Engineer: The target is a putative cupin superfamily protein from Roseibium: MTKSPILNIEEVLAQPDMCDENPERGKFQARFGFIGRALGTQQIGVNVTIVPPGKAAWPRHFHYINDEMFIILSGSGTLHYGEEDYPFKPMDVIHIEAGTGIPFQIHNTSETELRYLALSTLDPADVFVYPDSNKIGIMAKAAPFRDLAGDDGLPAFRKWVTTDMSIGYWEGEPDV

The starting antibody Fv, numbered sequentially along each chain, is: VH: EVQLVESGGGLVQPGGSLRLSCAASGYTFSDYLMHWVRQAPGKGLEWVGYNYISWGSSNYNEKFKGRFTISSDKSKNTAYLQMNSLRAEDTAVYYCSRDAGAFALKYWGQGTLVTVSS VL: DIQMTQSPSSLSASVGDRVTITCRASQAISDYLAWYQQKPGKAPKLLIYSASTLQTGVPSRFSGSGSGTDFTLTISSLQPEDFATYYCQESYRLPLTFGQGTKVEIK

This is the structural model for those sequences.
């Protein structure tokens, strides 16, 4: 079957196997449509993210490697970016540069539904930092919503660990 | 219905301190930003700052930084404005206001008057 | 800081008149601008946000326009209840700043 290079976002949202949700967890709640997965993209991750009033999709975080870009489709809110806060509205484009160490969060501070495209590079190795919960995410051959592993037999790797979890390089090595 | 009620205003001498409260109801308090805005008698509106209630962090108009502290108590659905080293020019009606997206101030309390006079 | 300058500082008009209030920002703010109405002894009331979006419950005789640095609030047919002071506010960057106000008086 030849894969079409065009799809409509609402068609993705109508396919349960291309969607997921974070049910309400305090200040977090969202639905996702996995556009990049549906199109089979290799280097660009794309989802549509839908956030109820007052909520955010994700904890405040930053990436070491993958750049992210967000395009506001409808609704408004506040971008929390390090110590700064910025408003956003439809047609605004937000760029989150990897490697800055500046944590961000897209917060629906409005009374209506927020919809945005979330775009990223798909470097298969990345480190995520979540300063508010003191944890680090580590990925290899993986992206947030799909595996990027080839057919070499080594599976995708994803781990979340606490930031205080460290041991010496030689610890546990025999005869050292 | 969203309701905001300020309290704690009154007469205070120069150099004194006063804490204002803003009791919020009708919505999930910690989901939104809470602003403070003041208005001197016969004058316009001046933004004081806000509290990002979920994180307990605040942003201030630089004019007030160091003298005013904005905070909140999630368990009481209440925001606070602590004012120290008060001056005569701080005499104003103080409002709390809830952000409704993109720094639009949709909901306002009725205000509480602070008078700084000897 | 962004400075907001309103014009005029006051005006008199008759019921049924078209009233126009302008607001100028000291730098480009896209359409991040709000308009408020304040009656004596009352808190401000949000009329318009994002330069042109009418807040729910606000009469359709109110409209806003503009982008960049120059913005306009229009009352298409002034009513007796529209006697008030009107403020613009930039919502682009912290600190949030307000215009000095425009007092609208009925002749």
């Amino acid at each position: 079957m030849t894969k079409s290079p065009i799809l409509n976002i609402e068609e993705v949202l109508a396919q349960p196997d291309m969607c997921d949700e974070n049910p309400e967890r305090g200040k977090f709640q969202a639905r996702f449509g996995f556009i990049g997965r549906a199109l089979g993209t290799q280097q660009i991750g794309v989802n549509v993210t839908i956030v109820p009033p007052g909520k955010a999709a994700w904890p405040r975080h930053f990436h070491y490697i993958n750049d992210e870009m967000f395009i506001i489709l409808s609704g408004s809110g506040t971008l929390h970016y390090g110590e700064e806060d910025y408003p956003f509205k439809p047609m605004d484009v937000i760029h989150i540069e990897a490697g800055t160490g500046i944590p961000f969060q897209i917060h629906n501070t409005s009374e209506t539904e927020l919809r945005y495209l979330a775009l990223s590079t798909l470097d298969p190795a990345d480190v995520f930092v979540y300063p508010d919960s003191n944890k680090i995410g580590i990925m290899a051959k993986a992206a947030p919503f799909r595996d990027l592993a080839g057919d070499d037999g080594l599976p995708a790797f994803r781990k979340w660990v606490t930031t205080d979890m460290s041991i010496g390089y030689w610890e546990g090595e025999p005869d050292v | 219905e969203v309701q905001l009620v300020e309290s704690g205003g009154g007469l205070v001498q120069p150099g004194g301190s006063l804490r204002l409260s803003c009791a919020a109801s009708g919505y999930t308090f910690s989901d939104y930003l809470m602003h403070w805005v003041r208005q001197a008698p016969g004058k316009g509106l001046e933004w004081v700052g806000y509290n990002y209630i979920s994180w307990g962090s605040s942003n201030y108009n630089e004019k007030f930084k160091g003298r005013f502290t904005i905070s909140s108590d999630k368990s009481k659905n209440t925001a606070y404005l602590q004012m120290n080293s008060l001056r005569a020019e701080d005499t104003a009606v103080y409002y709390c206001s809830r952000d409704a997206g993109a720094f639009a101030l949709k909901y306002w309390g009725q205000g509480t008057l602070v008078t700084v006079s000897s | 800081d962004i400075q907001m300058t309103q014009s005029p500082s006051s005006l008199s008009a008759s019921v049924g008149d078209r009233v126009t209030i302008t607001c100028r920002a000291s730098q480009a703010i896209s359409d991040y601008l709000a308009w408020y109405q304040q009656k004596p002894g009352k808190a401000p009331k949000l009329l318009i946000y994002s330069a042109s979006t009418l807040q729910t419950g606000v009469p359709s005789r109110f409209s806003g326009s503009g982008s960049g640095t120059d913005f306009t609030l229009t009352i298409s047919s002034l009513q007796p209840e529209d006697f008030a002071t009107y403020y613009c506010q930039e919502s682009y960057r912290l600190p949030l700043t307000f215009g000095q106000g425009t007092k609208v008086e009925i002749k």

Where does it sit?

Analyst: On target strands carrying D85, P87 and H107, and loops carrying K27, K89 and T109 to E111. The heavy chain covers most of this, while the light chain lies around P87 and K89. All structures and outcomes here are computed predictions, untested by experiment.

Engineer: What about heavy-chain Y to I at position 52, with light-chain S to K at 30 and Y to F at 32?

Analyst: That mutant scores far below the baseline, our best design so far. Heavy-chain I52 loses the tyrosine's packing on target H80 and H107 and its hydrogen bond to Q105. Light-chain F32 still lies against target P87 and K89 but, lacking a hydroxyl, no longer bonds to their backbone or D92. Either loss could matter.

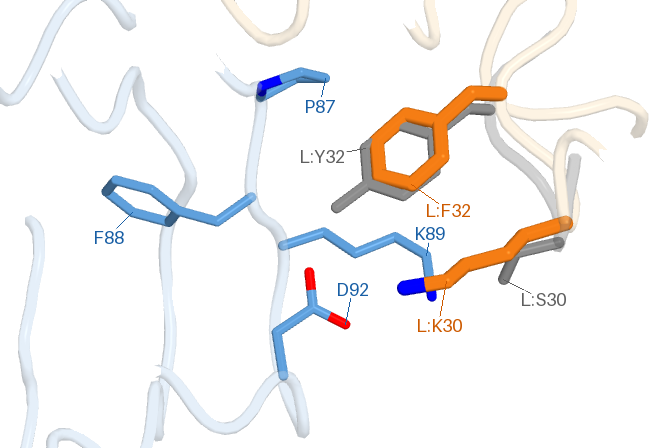
Light-chain Y32F and S30K near target P87, K89 and D92, with old side chains gray, new ones orange and the target blue. Throughout, dashed lines are the polar contacts of just the one model drawn; the discussion ignores those that don't recur across predictions.

Engineer: And heavy-chain R to K at 98 and A to P at 100, with light-chain Y to N at 92?

Analyst: It scores level with the baseline, which stays. Heavy-chain K98 preserves the salt bridge to target E111, and heavy-chain P100 adds a backbone bond there. Light-chain N92 bonds to target K89, but heavy-chain K106 loses its bridge to E111, perhaps offsetting the gains.

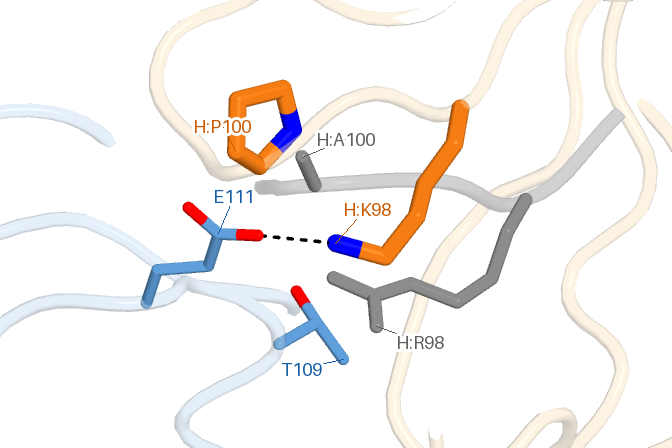
Heavy-chain A100P and R98K beside target T109 and E111.

Engineer: Heavy-chain Y to D at 32 and R to H at 98?

Analyst: These changes are expected to hurt badly, and no reliable pose emerges. The tyrosine rests on target G54 and T109, and the arginine pairs with E111. Adding an acid while removing a positive charge plausibly suits that acidic loop poorly.

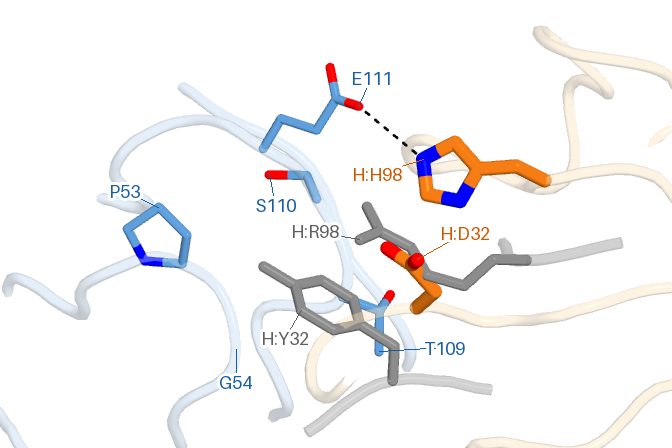
Heavy-chain Y32D and R98H near target G54, T109 and E111.

Engineer: Heavy-chain W to F at 55 and F to L at 103, plus light-chain Y to T at 32?

Analyst: The mutant is predicted to diminish binding sharply, and its placement is uncertain. Three aromatics shrink together: heavy-chain W55 against target K27 and D132, heavy-chain F103 against D85 and P87, and light-chain Y32 against P87 and K89. Lost packing is a likely cause.

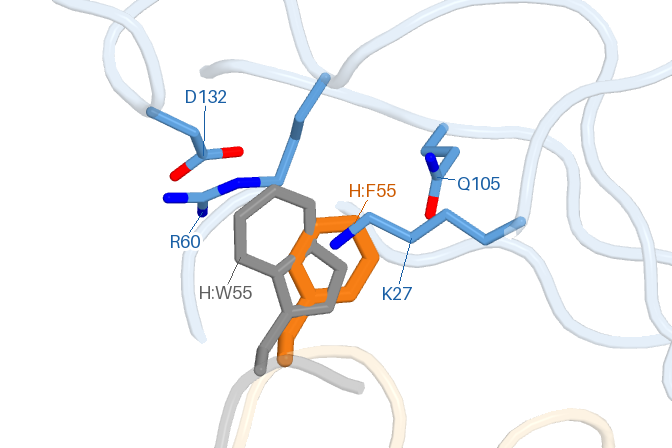
Heavy-chain W55F, overlaid on the baseline pose, near target K27 and D132.

Engineer: Heavy-chain L to S at 33, G to H at 101 and A to E at 102, with light-chain L to Y at 94?

Analyst: It falls far below the baseline, without a dependable pose. Heavy-chain L33 touches target T109, and heavy-chain G101 bonds to it backbone to backbone. Larger side chains at heavy-chain 101 and 102 may crowd that close approach, though no change is isolated.

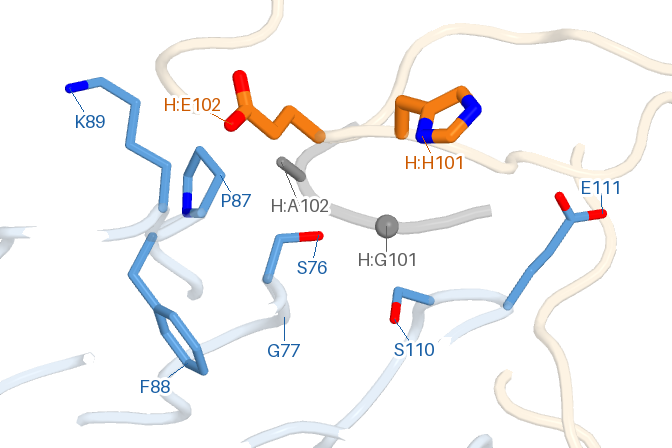
Heavy-chain A102E and G101H near target S76, G77, P87 and S110.

Engineer: Heavy-chain Y to H at 32 and light-chain D to S at 31?

Analyst: This pair is expected to help, and becomes the baseline. The smaller heavy-chain ring bonds to target T109's backbone instead of S110's, and packs against S110. Light-chain S31 trades a salt bridge with target K89 for a hydrogen bond. Histidine may fit the loop better, but the credit is shared.

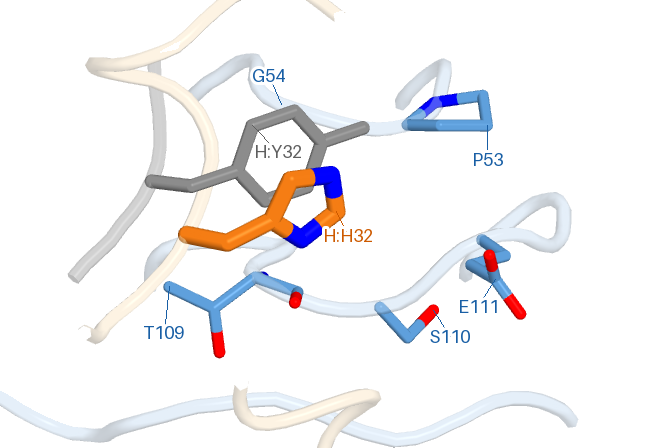
Heavy-chain Y32H beside target G54, T109 and S110.

Engineer: Heavy-chain F to L at 103 and Y to K at 107, with light-chain S to A at 30?

Analyst: That scores far below the new baseline, with no trustworthy pose. Heavy-chain F103 covers target P87, and heavy-chain Y107 both packs against and bonds to target E111. Lysine's complementary charge does not rescue the mutant, so the rings may matter more.

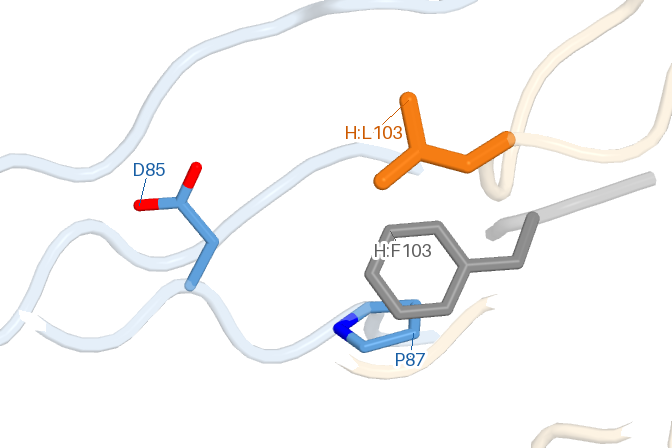
Heavy-chain F103L near target D85 and P87.

Engineer: Heavy-chain H to F at 32 and A to D at 100?

Analyst: They are predicted to diminish binding greatly. Phenylalanine lies along target T109 to E111 but cannot make histidine's hydrogen bond. Aspartate gains contact with E111 while putting two negative charges together. Either could contribute.

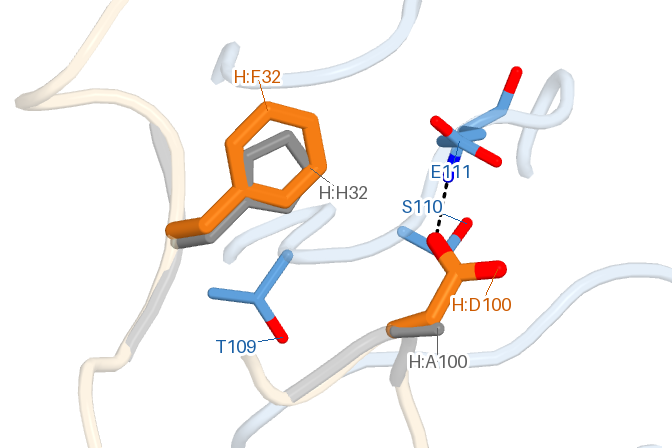
Heavy-chain H32F and A100D beside target T109, S110 and E111.

Engineer: Heavy-chain S to R at 30 and F to H at 103, with light-chain S to D at 31 and L to Y at 94?

Analyst: This mutant is expected to hurt severely, and its pose is unresolved. A polar ring replaces the hydrophobic one over target P87, and bulkier residues replace those grazing H107 and D85. The cause cannot be narrowed further.

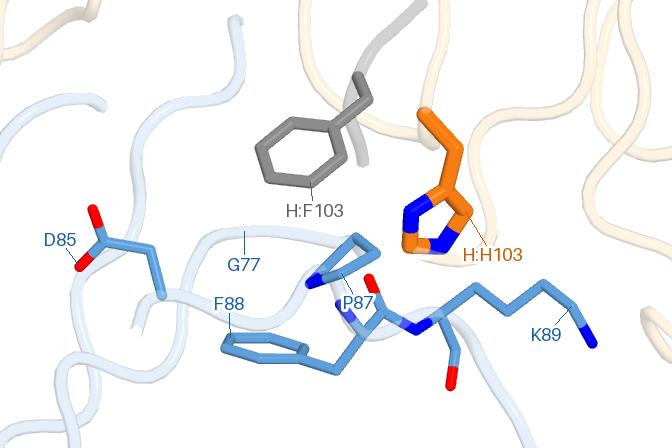
Heavy-chain F103H, overlaid on the baseline pose, near target D85 and P87.

Engineer: Heavy-chain D to E at 99 and A to D at 100?

Analyst: The pair scores below the baseline. The longer heavy-chain E99 reaches target T109 with a hydrogen bond, and heavy-chain D100 bonds to target E111's backbone. Repulsion from E111 might offset this, but the contacts don't clearly explain the drop.

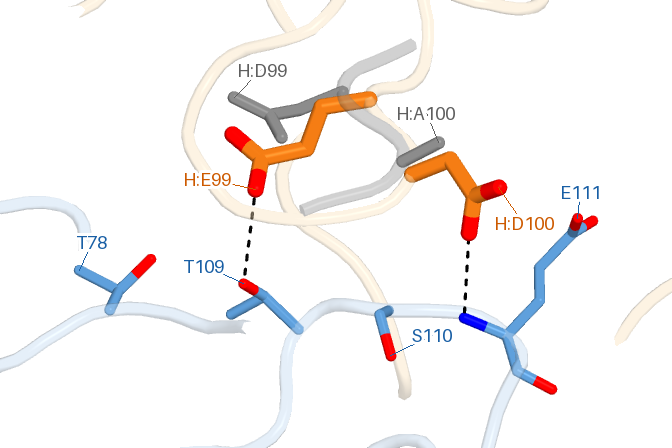
Heavy-chain A100D and D99E near target T109 and E111.

Engineer: Heavy-chain Y to I at 52 and Y to D at 107, with light-chain Y to H at 32 and S to N at 50?

Analyst: Together they are predicted to diminish binding substantially. Replacing the three tyrosines removes hydrogen bonds to target H107, E111, P87, K89 and D92. Light-chain N50 adds packing on target K89, apparently too little to compensate.

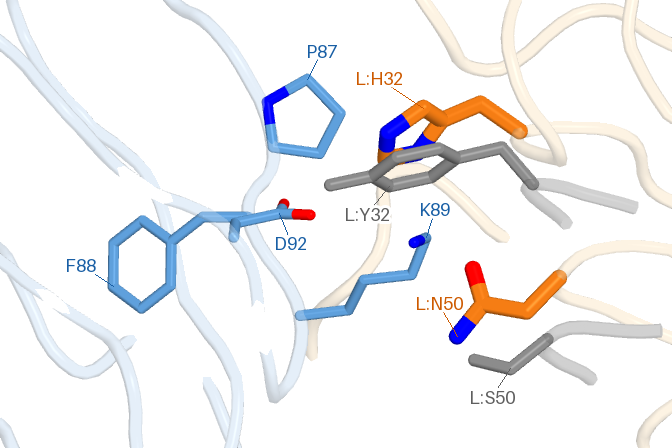
Light-chain Y32H and S50N near target P87, K89 and D92.

Engineer: Heavy-chain W to T at 55 and light-chain Y to W at 32?

Analyst: It scores far below the baseline and has no convincing pose. Threonine probably cannot span target R60, H80, Q105 and D132 as heavy-chain W55 does. Light-chain W32 stays aromatic but lacks the hydroxyl that reaches target D92.

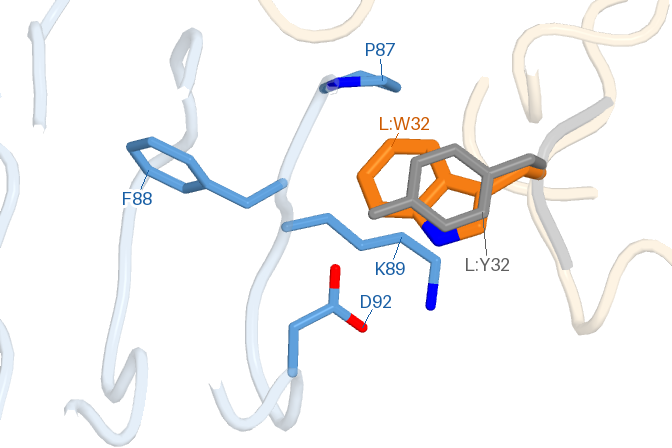
Light-chain Y32W, overlaid on the baseline pose, near target P87, K89 and D92.

Engineer: Heavy-chain S to N at 54 and light-chain R to D at 93?

Analyst: These are expected to hurt considerably, leaving the pose in doubt. The serine only brushes target K27 and H107, whereas the arginine packs against Y86. A short acid might lose that contact and repel neighboring target D85.

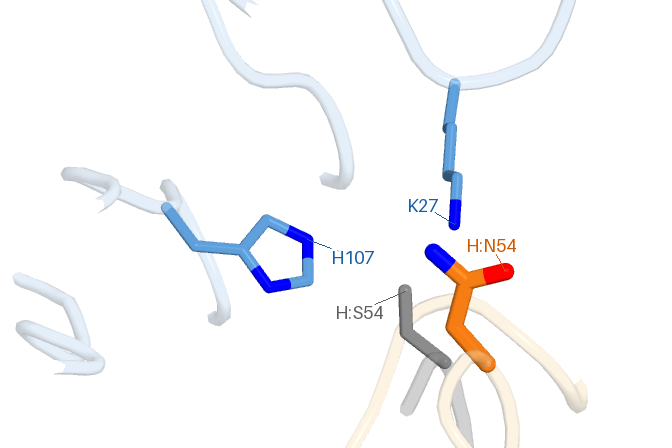
Heavy-chain S54N, overlaid on the baseline pose, near target K27 and H107.

Engineer: Heavy-chain S to R at 54 and F to Y at 103, with light-chain S to A at 91?

Analyst: Predicted binding is about unchanged, so the baseline holds. Heavy-chain R54 reaches target K27 and bonds to H107, and heavy-chain Y103 keeps a ring on target P87. Against that, light-chain Y32 loses P87 and heavy-chain Y50 loses its bond to target D85.

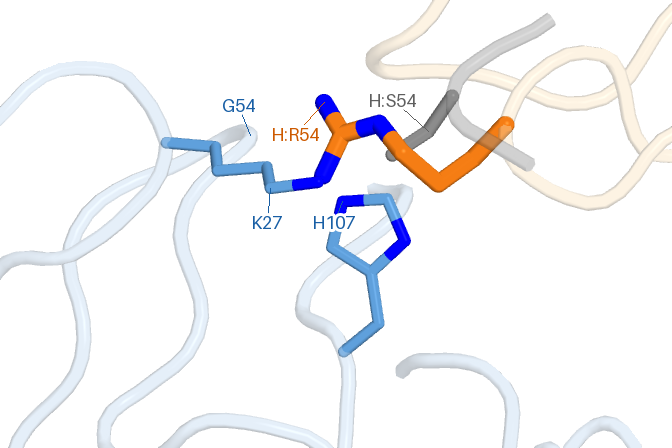
Heavy-chain S54R beside target K27, G54 and H107.

Engineer: Heavy-chain A to D at 100 and A to T at 104, with light-chain S to D at 31?

Analyst: This mutant is predicted to boost binding and is carried forward. Light-chain D31 restores the salt bridge to target K89. Heavy-chain D100 bonds to target E111's backbone despite the like charge, and heavy-chain G101 and A102 gain backbone bonds to target T109 and G77. Heavy-chain T104 makes no stable contact, but might shape the loop. D100 also appears in two poorer mutants, so context seems to matter.

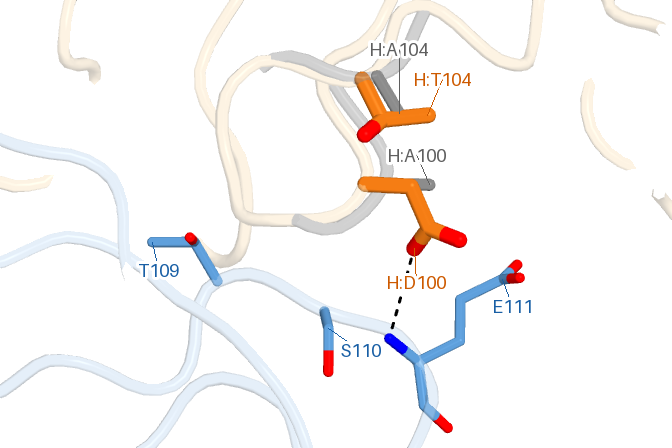
Heavy-chain A100D and A104T near target T109, S110 and E111.

Engineer: Heavy-chain I to P at 53 and light-chain S to N at 91?

Analyst: They score far below that baseline. Neither position has much target contact before or after, so the effect looks indirect. Heavy-chain Y52 slips off target T78 and D85, and heavy-chain L33 off T109, while heavy-chain W55 gains K27 and H107.

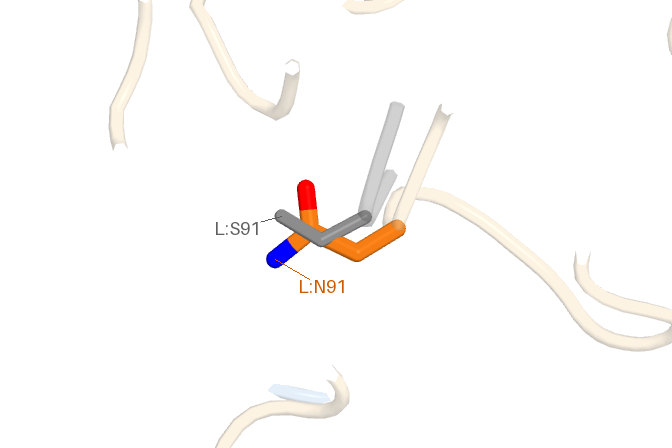
Light-chain S91N, with no target residue close enough to draw.

Engineer: Those same two changes, plus heavy-chain L to P at 33 and D to E at 99?

Analyst: That scores above the baseline and replaces it. Heavy-chain P33 holds contact with target T109, heavy-chain E99 bonds to it, and heavy-chain W55 spreads onto target K27, F28 and A56. Heavy-chain Y52 again loses T78 and D85, so that loss alone cannot explain the previous drop. The two additions reverse the outcome, though their shares are unknown.

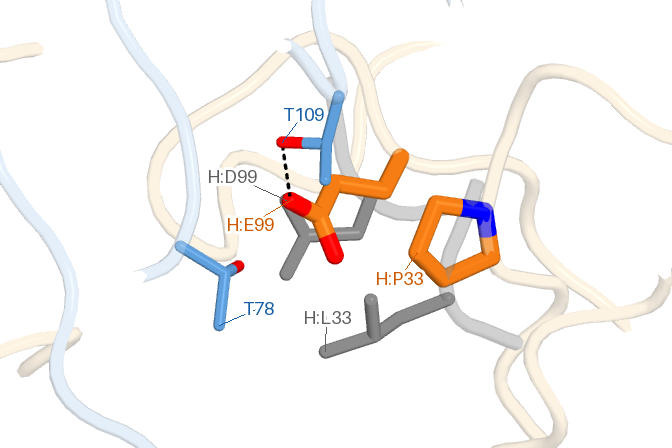
Heavy-chain L33P and D99E beside target T78 and T109.

Engineer: Which design is best overall?

Analyst: That one, which scores far above the start with a confidently predicted interface. It carries heavy-chain H32, P33, P53, E99, D100 and T104, and light-chain N91: VH: EVQLVESGGGLVQPGGSLRLSCAASGYTFSDHPMHWVRQAPGKGLEWVGYNYPSWGSSNYNEKFKGRFTISSDKSKNTAYLQMNSLRAEDTAVYYCSREDGAFTLKYWGQGTLVTVSS VL: DIQMTQSPSSLSASVGDRVTITCRASQAISDYLAWYQQKPGKAPKLLIYSASTLQTGVPSRFSGSGSGTDFTLTISSLQPEDFATYYCQENYRLPLTFGQGTKVEIK

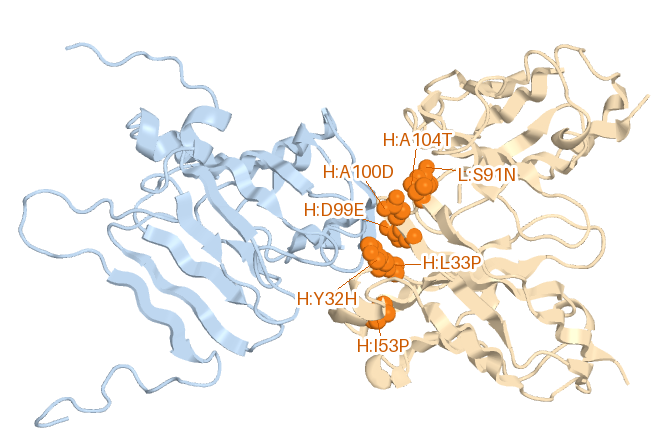
The final complex, target pale blue and binder pale orange, with side chains that differ from the start as orange spheres.

Engineer: So what does this target want?

Analyst: The predictions favor surrounding the target's T109 to E111 loop with hydrogen bonds, from heavy-chain H32, E99, D100, Y107 and a compact G101, with positive heavy-chain 98 and 106 facing E111. They favor heavy-chain aromatics: Y52 at target H107, W55 around K27, and F or Y at 103 over P87. Target D85 takes hydrogen bonds from heavy-chain Y50 and N59. In the light chain, Y32 bonds around target P87, K89 and D92, D31 pairs with K89, and R93 rests on Y86.

They disfavor mutants that shrink those aromatics, replace light-chain Y32 or enlarge heavy-chain 101 and 102. Every mutant combines changes, so these preferences are inferred, and a change that scores poorly in one combination can score well in another.